# Editing a minibinder against phosphoserine phosphatase

An aspartate at the end of a hydrophobic strand marks the binding site on our target, phosphoserine phosphatase from an unclassified Arthrobacter.

Target sequence: MSSNLTAVSYGVNLSLSELEHLRKVLSGSGATFTSESRSGDERFGVYTMGLAVDGATDTDLSGLRRRVAEASAPGMDTAIVADALRDASRKLLIMDVDSTLIQQEVIELLAAHAGKREEVAAVTEAAMRGELDFAQSLHARVAVLAGLPAAVVDVVRAEVRLSEGAAELVAAFKAAGHAVAVVSGGFNQILRPIAEELGLDYWIANELEIVDGFLTARSLAT

Starting binder: MRRIKISFDDGEPPSRFAFILISLENDSTAYFRPRDDDDFFSDDFDVKVTFEDDEIDIEIEPKE

The predicted pose of the binder on its target:
Amino acid sequence: MSSNLTAVSYGVNLSLSELEHLRKVLSGSGATFTSESRSGDERFGVYTMGLAVDGATDTDLSGLRRRVAEASAPGMDTAIVADALRDASRKLLIMDVDSTLIQQEVIELLAAHAGKREEVAAVTEAAMRGELDFAQSLHARVAVLAGLPAAVVDVVRAEVRLSEGAAELVAAFKAAGHAVAVVSGGFNQILRPIAEELGLDYWIANELEIVDGFLTARSLAT
Amino acid sequence: MRRIKISFDDGEPPSRFAFILISLENDSTAYFRPRDDDDFFSDDFDVKVTFEDDEIDIEIEPKE
């Protein structure tokens, strides 16, 4: 019995030559094509290929997904969706926050209001040189904010803007009876009001530590 | 509707991912990655879904 999968290619540059390369990768991975469709416009397109792959219980999707990701090109990415997921009546969409749900990186906004953008940038550059791992980089960037009035959080929250299409995506999923959650390496003080306004079902982020009305050098996981 | 609990291997959210789509009826998942993240692919995480009487537990772990 063959598995039924769907390859969903999307982006701003769905060229015929890139899609033909992807089809060769899929065919070379044992897929038989059952359908195809194209939608979207010149700015953003979606190309969908139905696939039949023999022996789903014996086939590891991570290998197929890796080969598909390696076939990606600037402006085109491809997801592999099993029909069991596509056809599920209840789904959960989990999204990142910074530069995904919202347009900004919150820590950079906080640093700008503190007049410490150069200090945060220096920590970022050290991390890019391999001198700090990610957790050390986050901790060091949060530490730069120590002593700021907690009121800066309210100012930054007011500057945050949703990414184009984010609210519509959330509304569409919820209207279809699905759940939407967000997960962030950022901070609940910024995220919570946005999550509540959008009607998100779940959100997980860190908590900025505030003592006597001021930020400290620490953040807390929640 | 059951409660949904989302947790991570070390108790902290990953530093970056784009979209994970999860079936709440079976263990099927799909990943939609950011275009600019060469290190973030659909196989960067393991997702384990456990169905219980009053809760759906979703555990997200980086792949080794």
């Amino acid at each position: 019995m063959s598995s039924n999968l769907t390859a969903v290619s999307y982006g701003v540059n769905l060229s015929l030559s890139e899609l033909e390369h992807l089809r060769k990768v899929l065919s070379g991975s044992g897929a038989t094509f059952t359908s195809e469709s194209r939608s979207g416009d010149e700015r953003f397109g979606v190309y969908t290929m139905g696939l039949a792959v023999d022996g789903a219980t014996d086939t590891d999707l991570s290998g197929l997904r890796r080969r598909v990701a390696e076939a990606s090109a600037p402006g085109m990415d491809t997801a592999i969706v099993a029909d069991a997921l596509r056809d599920a009546s209840r789904k959960l969409l989990i999204m990142d926050v910074d530069s995904t749900l919202i347009q900004q990186e919150v820590i950079e906004l906080l640093a700008a209001h503190a007049g410490k953008r150069e200090e945060v940038a220096a920590v970022t550059e050290a991390a890019m040189r391999g001198e700090l791992d990610f957790a050390q980089s986050l901790h060091a960037r949060v530490a730069v904010l120590a002593g700021l009035p907690a009121a800066v959080v309210d100012v930054v929250r007011a500057e945050v803007r949703l990414s184009e299409g984010a609210a519509e995506l959330v509304a569409a999923f919820k209207a279809a009876g699905h759940a939407v959650a967000v997960v962030s390496g950022g901070f609940n003080q910024i995220l919570r009001p946005i999550a509540e306004e959008l009607g998100l079902d779940y959100w997980i982020a860190n908590e900025l530590e505030i003592v006597d009305g001021f930020l400290t050098a620490r953040s807390l996981a929640t | 509707m059951r409660r949904i609990k989302i947790s991570f291997d070390d108790g902290e959210p990953p530093s970056r991912f784009a979209f994970i789509l999860i079936s709440l009826e079976n263990d099927s998942t799909a990943y939609f990655r950011p275009r600019d993240d060469d290190d973030f692919f659909s196989d960067d995480f393991d997702v384990k879904v456990t169905f219980e009487d009053d809760e759906i537990d979703i555990e997200i772990e980086p792949k080794e």

All structures and binding effects here are computed, not measured. Each mutant is compared with the reference, the best design so far, and its edits carry forward only if it improves on it. Edited residues belong to the binder, and the partners they touch to the target.

## Mutant 1

R3L and F32E replace Arg3, which grazes target Tyr202, and Phe32, which rests on Tyr10 and Ala79. The pair is expected to hurt. Neither new residue holds a contact and the binder shifts, probably because glutamate suits the ring's nonpolar perch poorly.

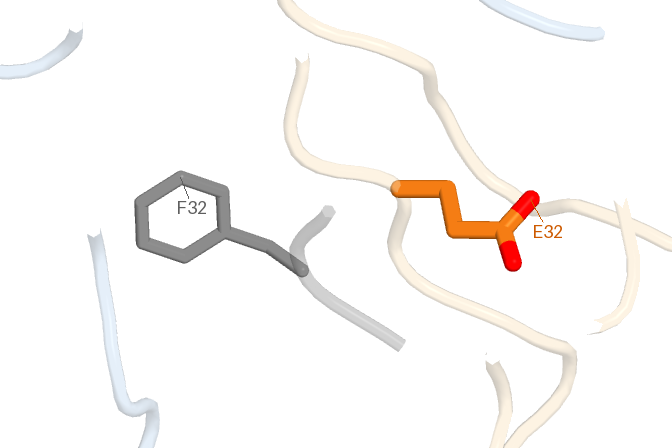
F32E in overlaid poses, old side chain gray and new orange; target residues, blue elsewhere, are too distant to appear. These views use one predicted model apiece and draw its polar contacts as dashes; the text follows the consensus of the predictions, so the two can differ.

## Mutant 2

I4V shortens Ile4, which lies against target Tyr202, while L24E replaces a loop leucine lining Arg90, Lys91 and Leu92. This is predicted to be damaging. Val4 moves to Leu92, but Glu24 loses both the packing and a backbone hydrogen bond to Arg90, the likelier cost.

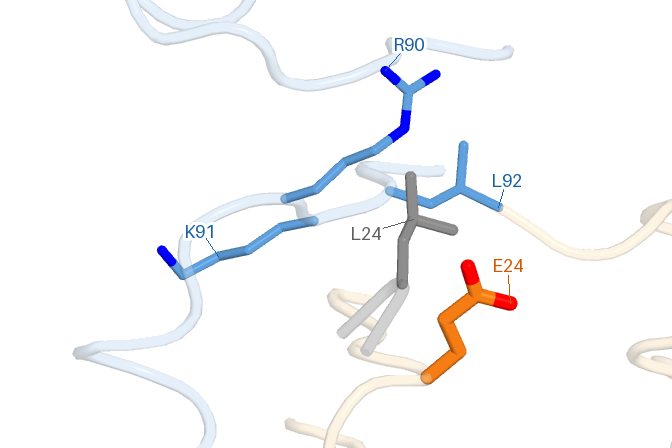
L24E beside target Arg90, Lys91 and Leu92.

## Mutant 3

R16Y and E25M change two loops: Arg16 brushes target Asp96, and Glu25 hydrogen-bonds to Ser89 and the Arg90 backbone. They are expected to hurt badly. No reliable pose emerges, though methionine's inability to replace the carboxylate's bonds is a plausible cause.

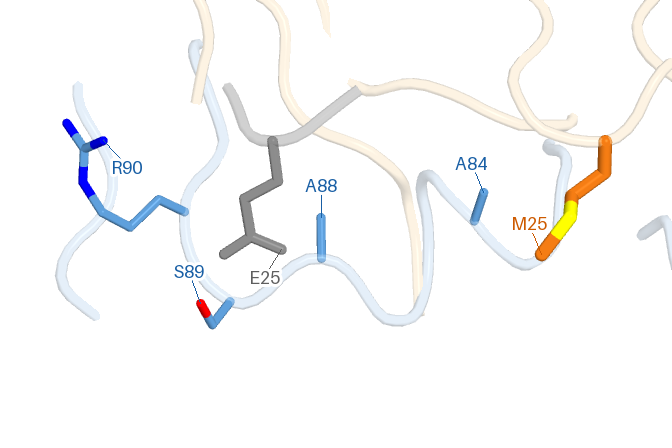
E25M laid onto the reference pose, near target Ala88, Ser89 and Arg90.

## Mutant 4

F8R, P13K and I60D put charges where Phe8 and Pro13 meet target Val183 and Ile60 skims Ile94. They are predicted to be tolerated, without gain. In a shifted pose, Arg8 keeps Val183 and hydrogen-bonds to Asn206, while Asp60 meets Ile204, perhaps offsetting lost packing.

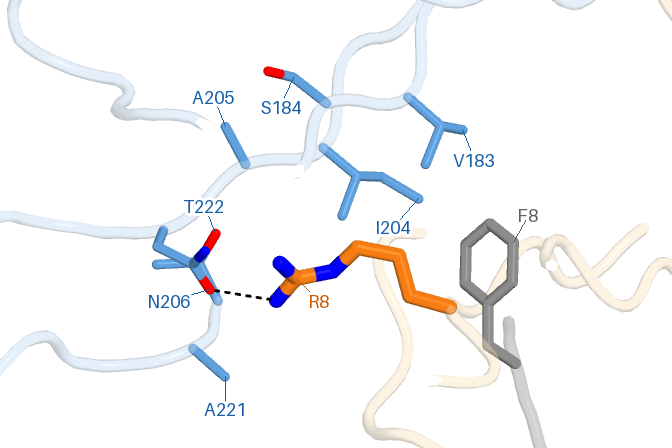
F8R among target Val183, Ile204 and Asn206.

## Mutant 5

F19T and I58V shrink two strand residues: Phe19 presses on target Leu93, Met95 and Thr100, and Ile58 grazes Leu92. The combination is expected to help and becomes the reference. Both new side chains touch only lightly, but binder Ile4 gains Leu92 and Ile6 gains Ile94. Less bulk may let the strands settle better.

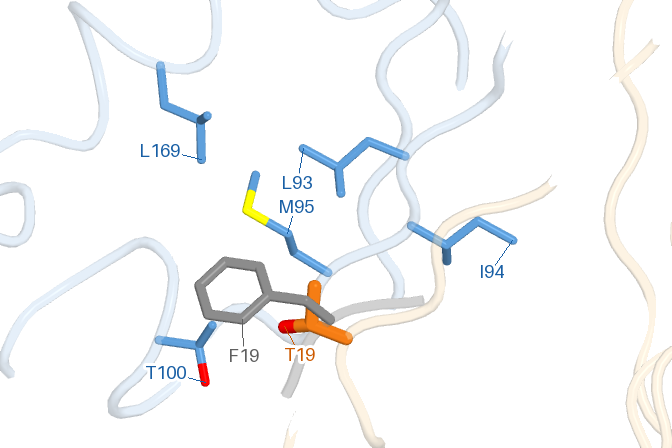
F19T facing target Leu93, Met95 and Thr100.

## Mutant 6

I6L, P13Y and P14A alter Ile6, on target Ile94 and Tyr202, and loop prolines on Ser184 and Phe134. The set is predicted to be damaging. Leu6 keeps its packing, but Tyr13 and Ala14 find no lasting partner. Removing both prolines may leave the loop too flexible.

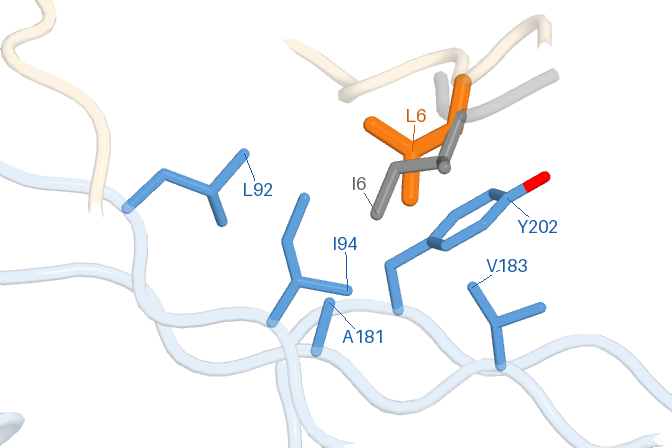
I6L near target Ile94 and Tyr202.

## Mutant 7

S23D, E25D and F32Y edit Ser23, loosely beside target Leu85, Glu25, bonded to Ser89, and Phe32, on Tyr10 and Ala79. The predicted effect is neutral, so the reference stands. Asp25 preserves the hydrogen bonds and adds a salt bridge to Arg90, possibly compensating for Tyr32 coming loose.

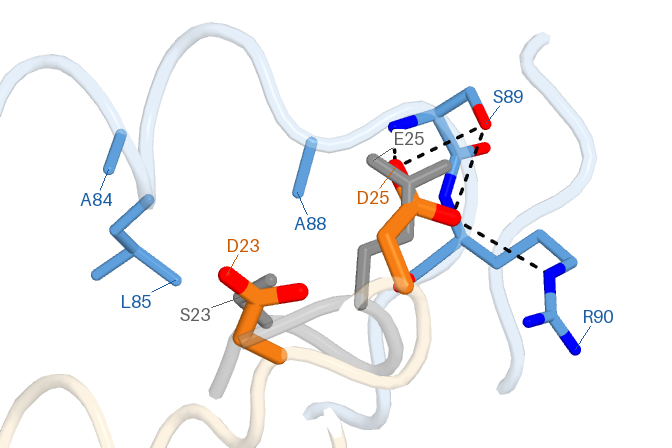
E25D and S23D around target Leu85, Ser89 and Arg90.

## Mutant 8

I6L and P13Y return with T29V. Ile6 sits on target Ile94 and Tyr202, Pro13 on Ser184, and Thr29's backbone bonds to Arg65. This mutant is predicted to be highly advantageous and becomes the reference.

The pose shifts: Leu6 meets Val183 and Ile204, Val29 keeps the backbone bond, and Tyr13 lies against Glu105, Glu108 and Thr124, hydrogen-bonding to Glu108. Tyrosine offers this acidic patch both a broad ring and a hydroxyl donor. The contrast with mutant 6 could reflect retaining Pro14, adding Val29, or both.

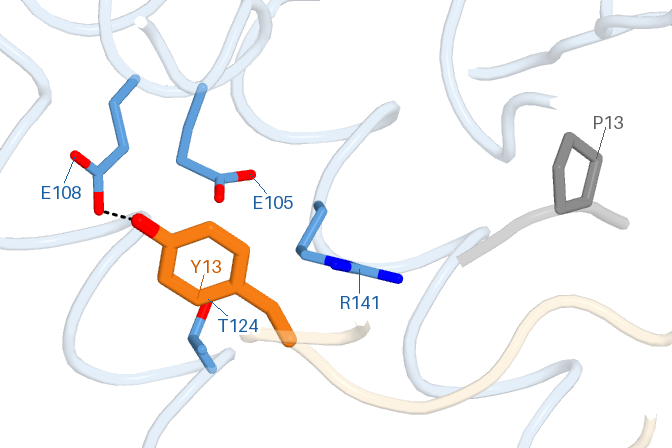
P13Y in overlaid poses, with target Glu105, Glu108 and Thr124.

## Mutant 9

L24E, D39Q and F41L affect Leu24, along target Arg90 to Leu92, Asp39, on Val12 and Gly75, and Phe41, spanning Tyr10, Gly11 and Gly75 to Asp77. Together they are expected to hurt. Gln39 moves to Pro74 while Glu24 and Leu41 disengage, suggesting that both lost hydrophobic shapes matter.

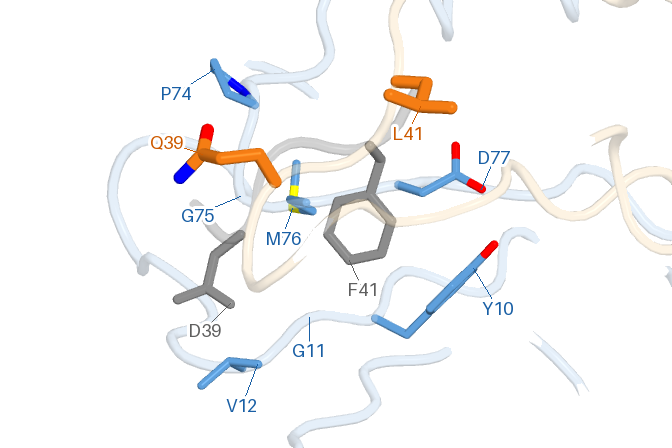
F41L and D39Q near target Tyr10, Val12 and Gly75.

## Mutant 10

R16K, N26T and R33P replace Arg16, bonded to target Ser99, Asn26, bonded to Ala84, and Arg33, which engages Tyr10, Ser72 and Asp77. They are predicted to be severely damaging. Lys16 keeps its bond, Thr26 detaches, and Pro33 merely rests on Asp77. Losing arginine's salt bridge and hydrogen bonds probably contributes.

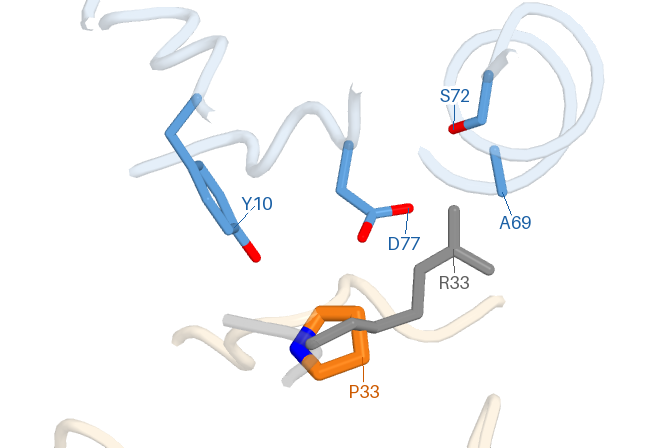
R33P beside target Tyr10, Ser72 and Asp77.

## Mutant 11

L6Y, I20Y and E25Y place tyrosines where Leu6 meets target Val183, Ile20 pairs with Ile94, and Glu25 grips Ser89. The trio is expected to hurt greatly. The binder cannot be placed with confidence, so crowded strands and the missing carboxylate remain guesses.

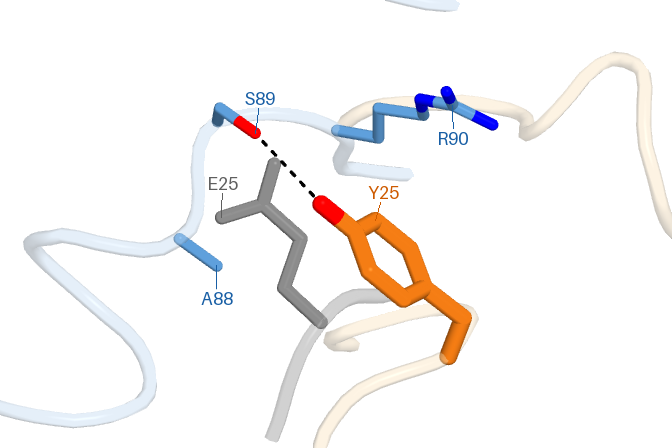
E25Y with target Ala88, Ser89 and Arg90.

## Mutant 12

Y13Q, I22V and D39S trim Tyr13, on the target's acidic patch, and Ile22 and Asp39, whose backbones pair with Leu92 and Gly75. The result is predicted to be very damaging. Val22 stays paired, but the binder shifts, Gln13 only brushes Phe134 and Ser39 lets go, which points toward the loop edits.

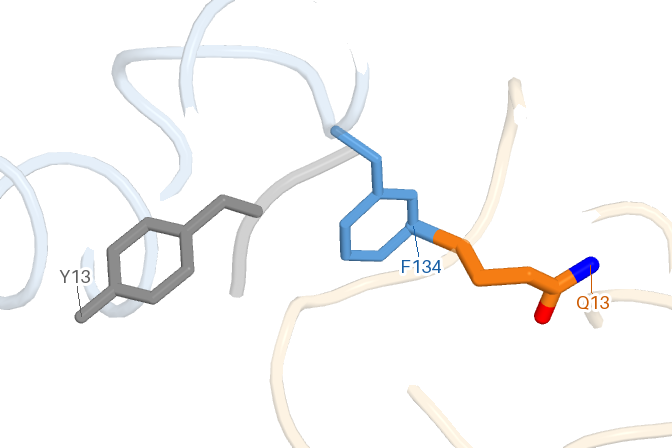
Y13Q in overlaid poses, near target Phe134.

## Mutant 13

E12H and D27N change residues with little target contact, while F17V removes a ring from Met95, Asp96 and Val183. These edits are expected to hurt substantially. His12 gains Phe134 and Ala135, but Val17 retains only its backbone bond to Asp96, apparently too short to fill the ring's place.

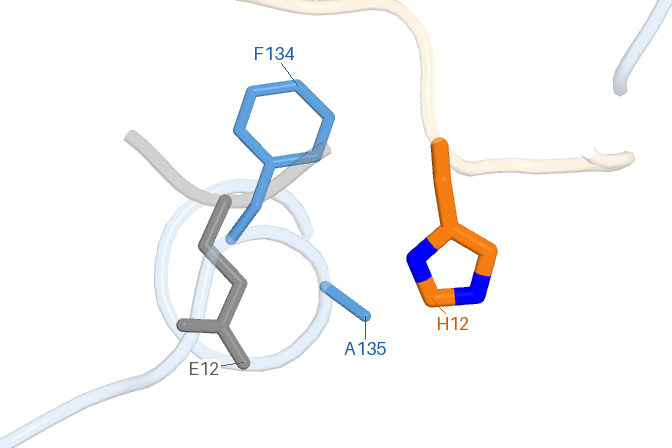
E12H in overlaid poses, by target Phe134 and Ala135.

## Mutant 14

I22V, D27A and R33P revisit Ile22, paired with target Leu92, Asp27, grazing Asp58, and Arg33, salt-bridged to Asp77. A damaging effect is predicted. Val22 and Pro33 keep backbone bonds, but the links to Ser72 and Asp77 vanish, again implicating arginine's side chain.

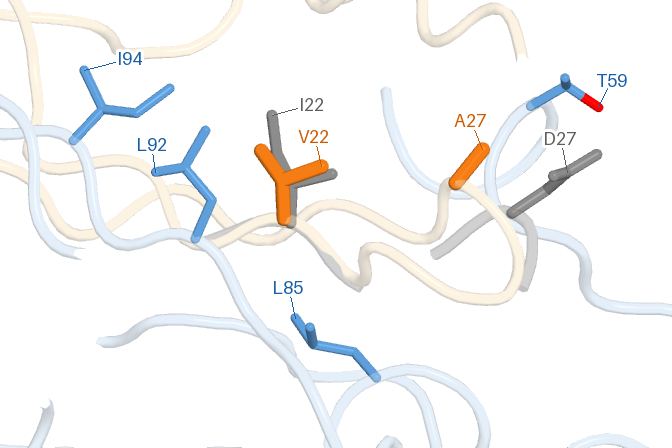
I22V and D27A with target Thr59, Leu85 and Leu92.

## Mutant 15

Y13L and V29W replace Tyr13, bonded to target Glu108, and Val29, backbone-bonded to Arg65. The change is expected to hurt. Trp29 adds no contact, and Leu13 relocates to Ser184, Ile204 and Ala205, plausibly because leucine offers the glutamates no hydrogen bond.

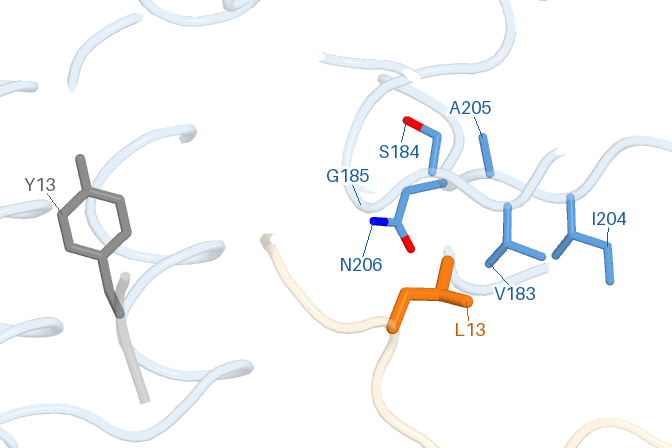
Y13L in overlaid poses, near target Ser184, Ile204 and Ala205.

## Mutant 16

F32Y and D39L alter Phe32, on target Tyr10 and Ala79, and Asp39, on Val12 and Gly75. The pair is predicted to be strongly damaging. Tyr32 keeps only Ala79, and Leu39 detaches. Since mutant 7 tolerates F32Y, suspicion falls on D39L, although the backgrounds differ.

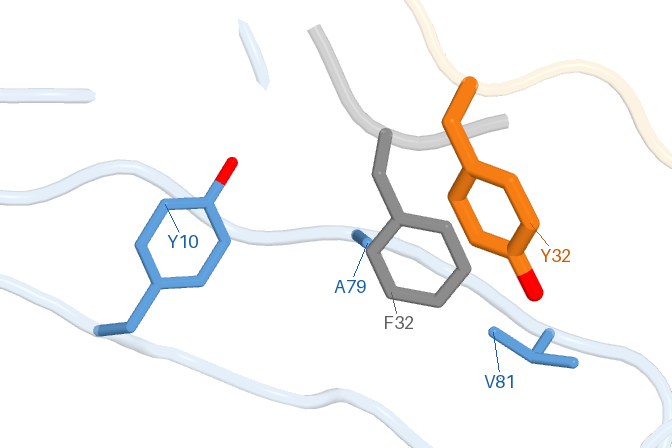
F32Y beside target Tyr10, Ala79 and Val81.

## Mutant 17

Y13R and A30Y exchange Tyr13, on the acidic patch, and Ala30, against target Val81. They are expected to hurt sharply. Despite its charge, Arg13 leaves the glutamates for Ile204 and Asn206, while Tyr30 turns to Arg65. A ring too large for alanine's space may contribute to the shifted pose.

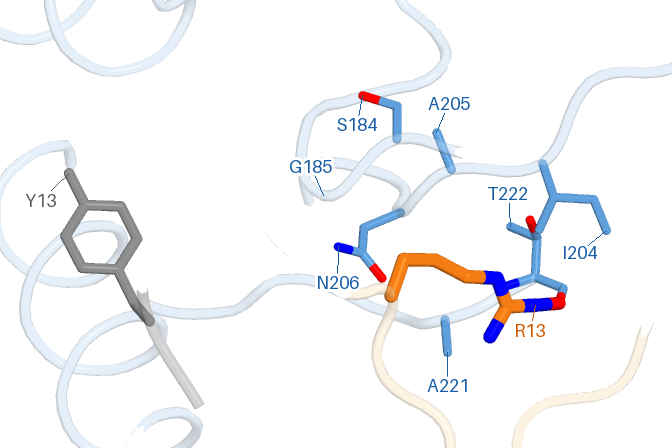
Y13R in overlaid poses, among target Ile204, Asn206 and Thr222.

## Mutant 18

F17L and F41E remove loop rings, one on target Met95, Asp96 and Val183, the other around Tyr10 and Gly75. This is predicted to be highly damaging. Leu17 holds only Asp96, and Glu41 just grazes Met128. Lost aromatic packing is the likely cause, perhaps with repulsion from target Asp77.

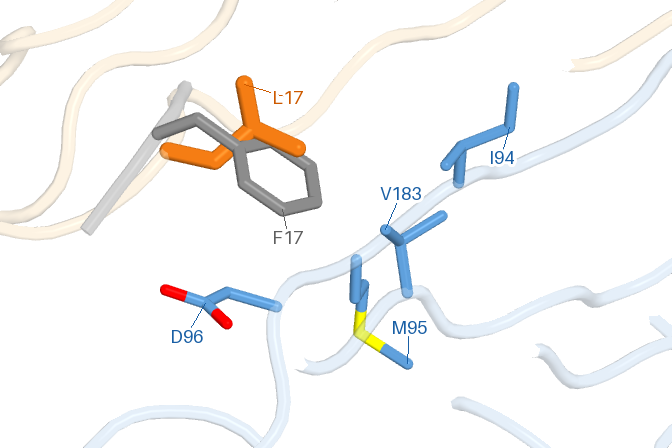
F17L facing target Met95, Asp96 and Val183.

## What the target wants

The best design is mutant 8, carrying I6L, P13Y, F19T, T29V and I58V, and is predicted to bind far better than the start.

Final binder: MRRIKLSFDDGEYPSRFATILISLENDSVAYFRPRDDDDFFSDDFDVKVTFEDDEIDVEIEPKE

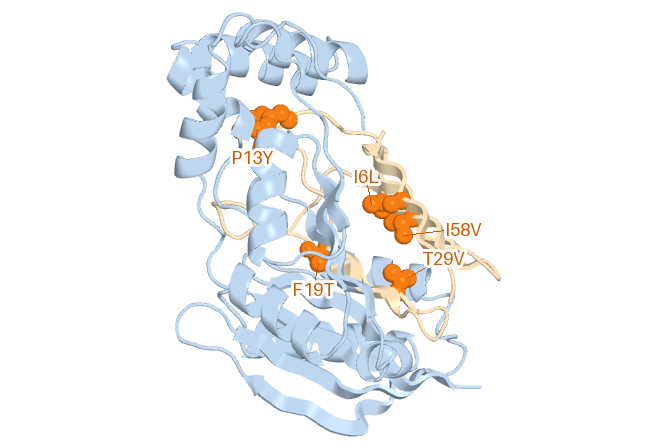
The final complex, target pale blue and binder pale orange, with edited side chains as orange spheres.

The predictions favor a binder strand whose Ile20 and Ile22 pair backbones with target Ile94 and Leu92, supported by aliphatic side chains at binder positions 6, 21 and 24. Small threonine suffices at 19.

Around this core they favor tyrosine at 13 for the acidic patch, probably with Pro14 beside it, and phenylalanines at 17, 32 and 41. The preferred polar anchors are a carboxylate at 25 for the target's Ser89 loop, arginine at 33 for Asp77, and aspartate at 39 beside Gly75.

They disfavor glutamate at binder positions 24, 32 and 41, smaller side chains at 17, proline at 33, and possibly large rings at 6, 20 and 30. Because every mutant combines edits, each single-position preference remains an inference.